Mutational analysis of a minibinder against a Micrococcaceae DNA alkylation repair protein

The site on this target, a DNA alkylation repair protein from Micrococcaceae, mixes nonpolar helical surface with charged and polar side chains. A binder must cover the former while leaving the latter with water or suitable partners.

Target sequence: MTGEFAIRRLLAADLDRALAVVRTWTAHPDEHVRRLASEGTRPYLPWAVRVPALRARPAATIPLLDALYRDPHEYVRRSVANHLNDLARHAPDAVLETAAGWLAEPDANTAWVVRHGLRTLVKKANPGALALELQINGIRSGHTEFMVEAET

Starting 70-residue minibinder: MKEIIRELKRLLKQTDNPEIKAAIEDLLEAVEAEARRARSSDGGSSEERSSVYIIFQLILPLIKDLIKNQ

Binder helices 2 and 3 face the site. Structures and outcomes alike are computed, with each mutation's effect inferred from a predicted interface and never measured. Each trial mutates the template, meaning the best binder so far, and only improvements are carried forward.

Trial 1. Against the template, E19D likely ties on predicted binding. On helix 2, either acid rests against target A12 and A13, so shortening the side chain preserves the contact.

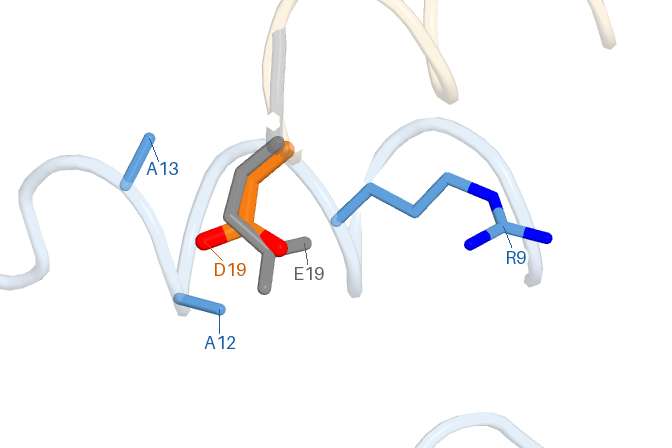
E19D beside target R9, A12 and A13, with the old side chain gray, the new one orange and target residues blue. In every panel, a dashed line is a polar contact in that particular model; the discussion ignores those that don't recur across predictions.

Trial 2. The binder with I20D is predicted to fall far short of the template. This helix 2 isoleucine only grazes target L10 and A13, and the mutant cannot be placed reliably. A charge may be poorly tolerated beside nonpolar surface, or may disturb the binder's fold.

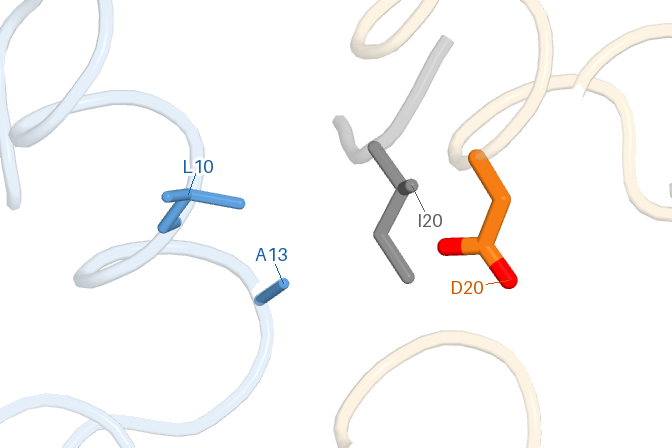
I20D beside target L10 and A13.

Trial 3. Modelled binding after N69H is stronger, and the mutation joins the template. At the end of helix 3, histidine stays against target R17 but loses the asparagine's hydrogen bond. Its flat ring may suit the arginine better.

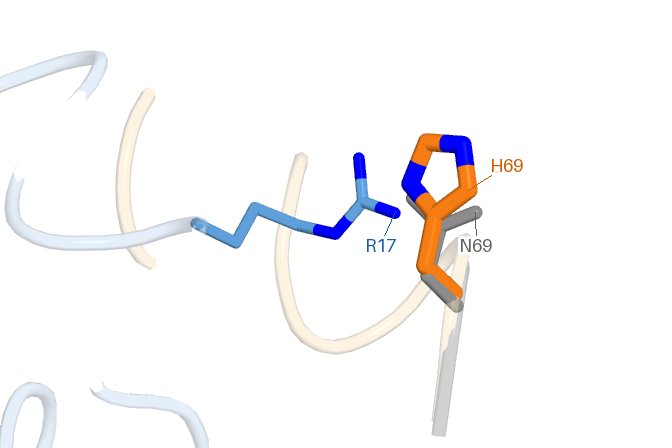
N69H beside target R17.

Trial 4. A23L, in helix 2, greatly weakens predicted binding. Both residues meet target A6, R9 and L10, but with leucine, binder E19 loses target A12, binder A22 loses target R9, and binder S51 loses its hydrogen bond to target H32. The added bulk probably wedges the surfaces apart.

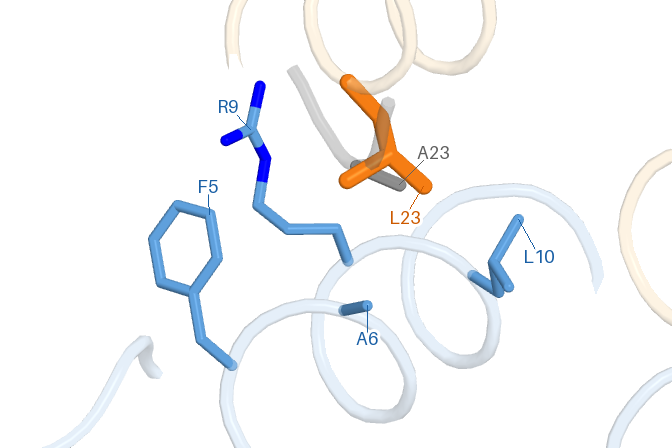
A23L among target F5, A6, R9 and L10.

Trial 5. Set against the template, the E48Y/F56L/L58F/L66H variant is far inferior in computed binding. All four mutations lie in helix 3. Binder F58 adds target H28, while binder H66 trades target D14 for A18 and hydrogen-bonds to the target L10 backbone. Binder S51 loses its hydrogen bonds to target D30 and H32, a plausible cost that cannot be assigned to one mutation.

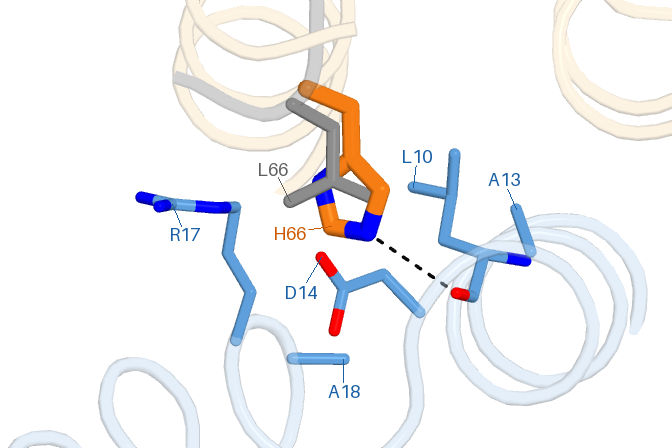
L66H among target L10, D14, R17 and A18.

Trial 6. E19A/L58F/I59L/L62I likely loses heavily on predicted binding. Binder A19 gives up target A12, binder L59 shifts from target G3 to W25, and binder I62 keeps the leucine's partners. As in trial 5, binder F58 reaches target H28 and binder S51 loses its bonds. This casts suspicion on L58F, although it is never tested alone.

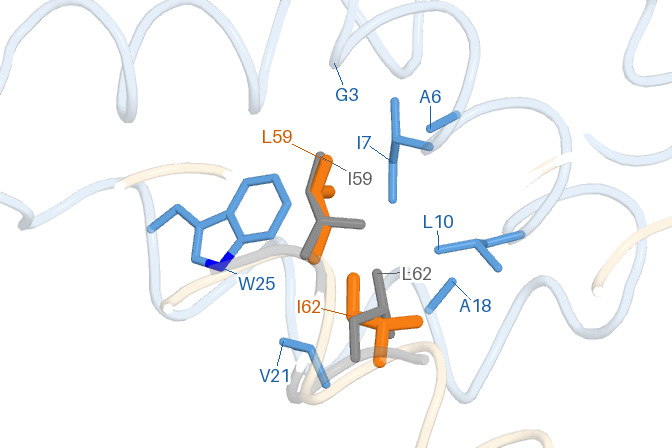
L62I and I59L among target G3, I7, L10, A18, V21 and W25.

Trial 7. The binder with E19Y is expected to match the template. The ring covers target A12 and A13, as glutamate does. A salt bridge appears between binder D65 and target R17 without evident benefit.

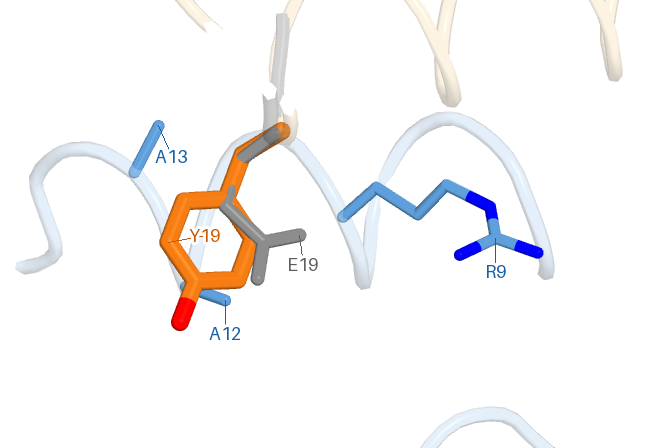
E19Y beside target R9, A12 and A13.

Trial 8. Predicted binding after E19Q is about the same. The neutral amide retains target A12 and A13, suggesting that the charge is dispensable. Binder D65 again pairs with target R17, while binder V52 leaves target T2.

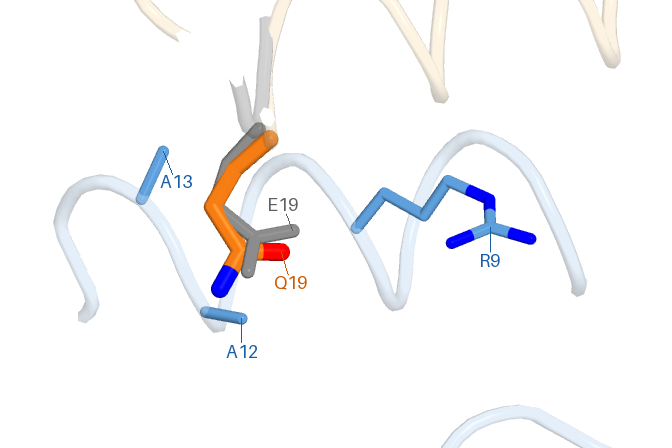
E19Q beside target R9, A12 and A13.

Trial 9. A23G strengthens modelled binding and is carried forward. Alanine presses on target A6, R9 and L10, whereas glycine only brushes them. Together with the leucine result, this suggests that there is little room here. Binder D26 stops packing against target R9, and binder D65 bridges to target R17, although that bridge brings no gain in trials 7 and 8.

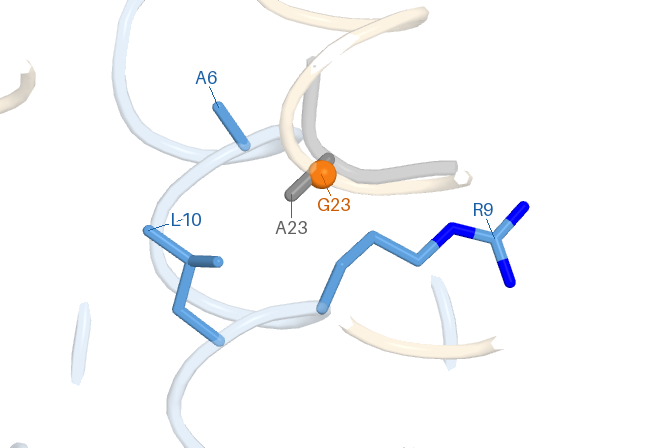
A23G facing target A6, R9 and L10.

Trial 10. The E19F/A30N/S50R/I54T variant is superior in computed binding and becomes the template. Where alanine skims target T2, binder N30 on helix 2 hydrogen-bonds to the target G3 backbone. Binder F19 keeps target A12 and A13, and on binder helix 3, R50 has no lasting partner and T54 makes only glancing contact. The new bond is a plausible cause, but no mutation is isolated.

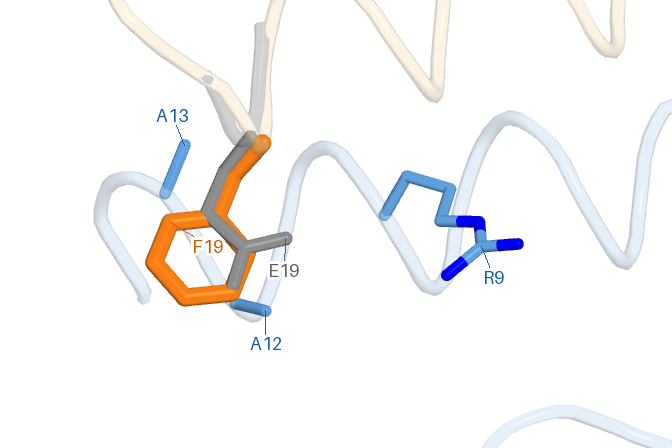
E19F beside target R9, A12 and A13.

Trial 11. Against the template, F19D/E25K/E29A/N30Q likely ties on predicted binding. Binder D19 retains target A12 and A13, and binder positions 25 and 29 remain off the interface. Binder Q30 keeps the backbone bond to target G3 and adds one to target M1, with no net gain.

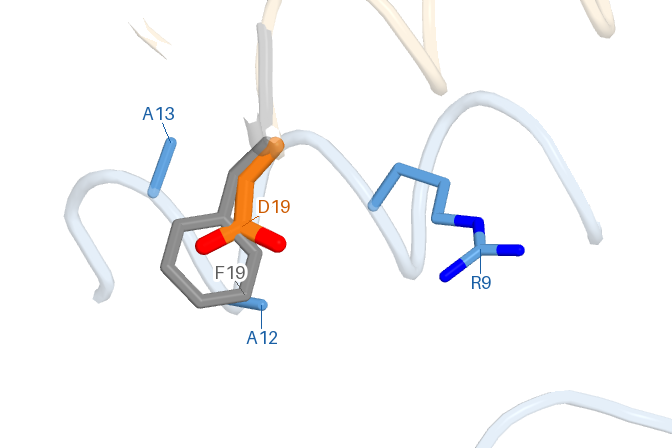
F19D beside target R9, A12 and A13.

Trial 12. The binder with L27W/I55L/I63V/H69S is predicted to underperform the template badly. Binder position 27 loosens from target A6, and position 55, previously seated on target T2 and L36, retains only faint contacts. Binder V63 and S69 still meet target L10 and R17, respectively, but binder N30 loses its backbone bond. Poorer shape matching may be responsible, though the individual effects cannot be separated.

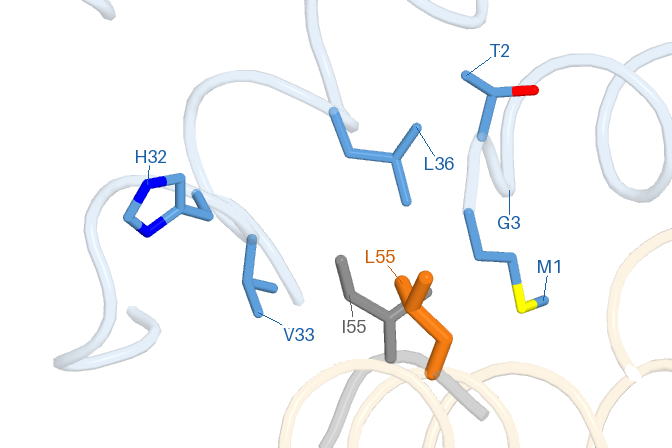
I55L near target M1, T2, G3 and L36.

Trial 13. Computed binding after L11A is essentially unchanged. Neither side chain engages the target from this helix 1 position.

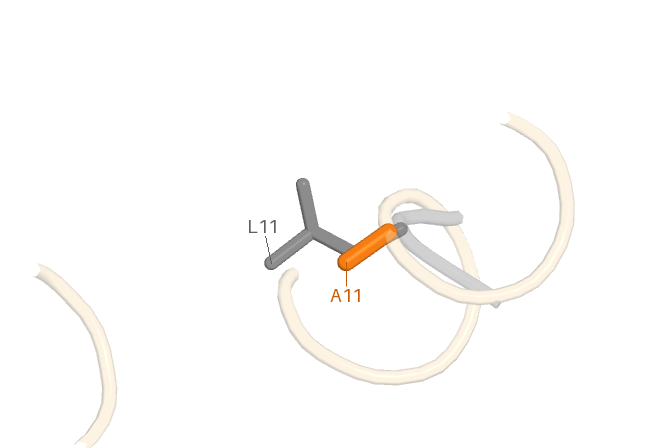
L11A, with no target residue near enough to draw.

Trial 14. R10E, also in binder helix 1, leaves predicted binding about as it is. The charge reverses, but neither residue has a steady target partner.

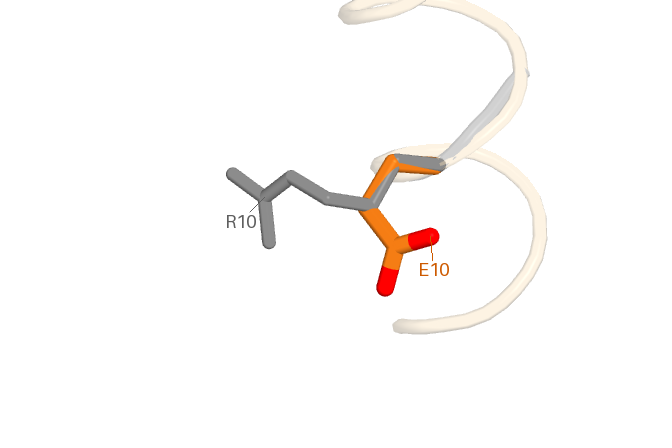
R10E, with no target residue near enough to draw.

Trial 15. Compared with the template, the L27N variant is inferior in modelled binding. Leucine sits against target A6, whereas the polar asparagine only grazes target A6 and L10. Binder D26, N30 and F56 also lose their respective interactions with target F5, G3 and T2, suggesting that leucine helps seat this whole region.

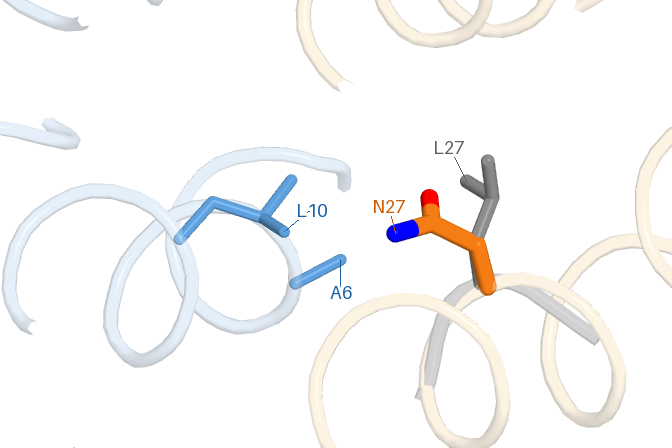
L27N beside target A6 and L10.

Trial 16. V52A/I59M/I63L/D65Y likely ties with the template on predicted binding. Along helix 3, binder A52 recedes from target T2, binder M59 exchanges target G3 for A6 and W25, and binder L63 retains target L10. Binder Y65 gives up the salt bridge but lies against target R17 and V21. New packing may offset the losses.

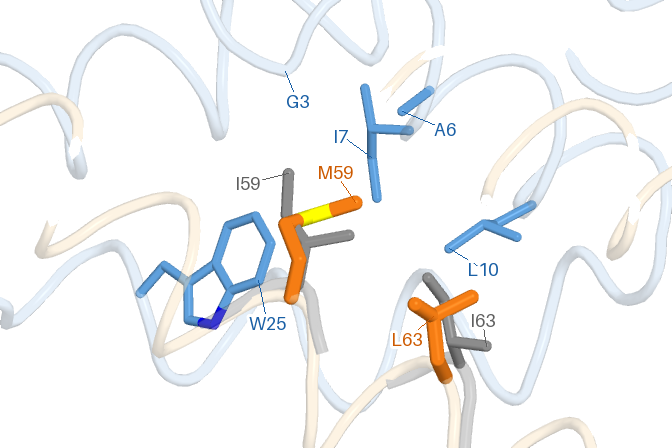
I59M and I63L among target G3, A6, I7, L10 and W25.

Trial 17. The binder with F19D/I20V/N30D/Q57S is expected to match the template. Binder D19 and V20 preserve the earlier contacts, and position 57 stays off the interface. Binder D30 still hydrogen-bonds to the target G3 backbone, consistent with a side-chain oxygen acting as the acceptor.

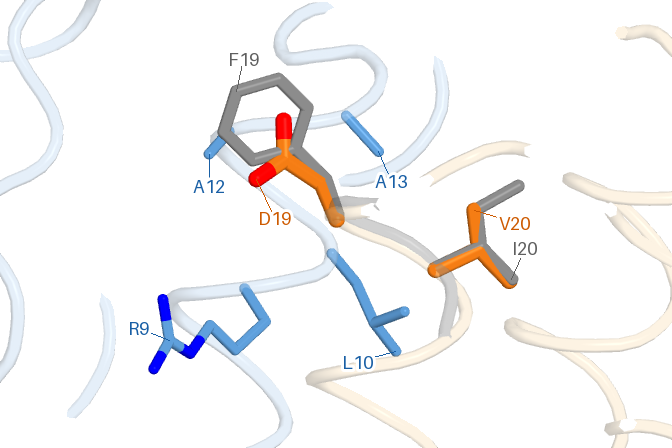
F19D and I20V beside target R9, L10, A12 and A13.

Trial 18. Predicted binding after A22L/N30P/T54Q/F56D is weaker. Binder L22 retains target R9, and binder Q54 remains marginal. Binder P30 loses the backbone bond and may distort helix 2, binder D56 leaves target T2, and binder S51 loses its bond to target D30. These losses apparently outweigh new contacts from binder R50 and Y53 to target H32 and H28.

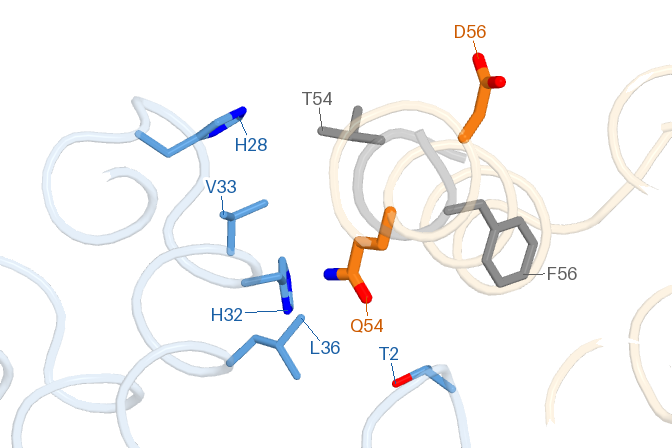
T54Q and F56D near target T2, H28, H32, V33 and L36.

The best design is the template from trial 10, E19F/A23G/A30N/S50R/I54T/N69H, whose predicted binding is far stronger than that of the start.

Final sequence: MKEIIRELKRLLKQTDNPFIKAGIEDLLENVEAEARRARSSDGGSSEERRSVYTIFQLILPLIKDLIKHQ

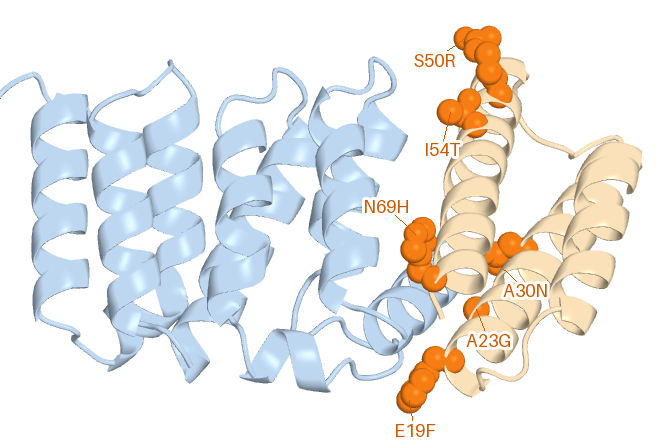
The final complex, with the target pale blue, the binder pale orange and side chains that differ from the start as orange spheres.

On binder helix 2, the predictions favor a close fit: glycine at 23 opposite target A6, R9 and L10, and leucine at 27 against target A6. Asparagine, glutamine or aspartate at binder position 30 can bond to the target G3 backbone, while binder D26 pairs with target R9. Binder position 19 accepts acidic, amide and aromatic side chains.

On binder helix 3, they favor retaining the aliphatic face of I55, L58, I59, L62, I63 and L66 over target I7, L10, V21, W25, V33 and L36, with some latitude at binder positions 59 and 63. At one end, binder S51 hydrogen-bonds to target D30 and H32. At the other, binder H69 is preferred to asparagine against target R17.

The predictions argue against bulk at binder position 23, aspartate at 20 and asparagine at 27. Less certainly, because the evidence comes from combined mutations, they disfavor phenylalanine at 58 and changes that break the hydrogen bonds from binder positions 30 and 51.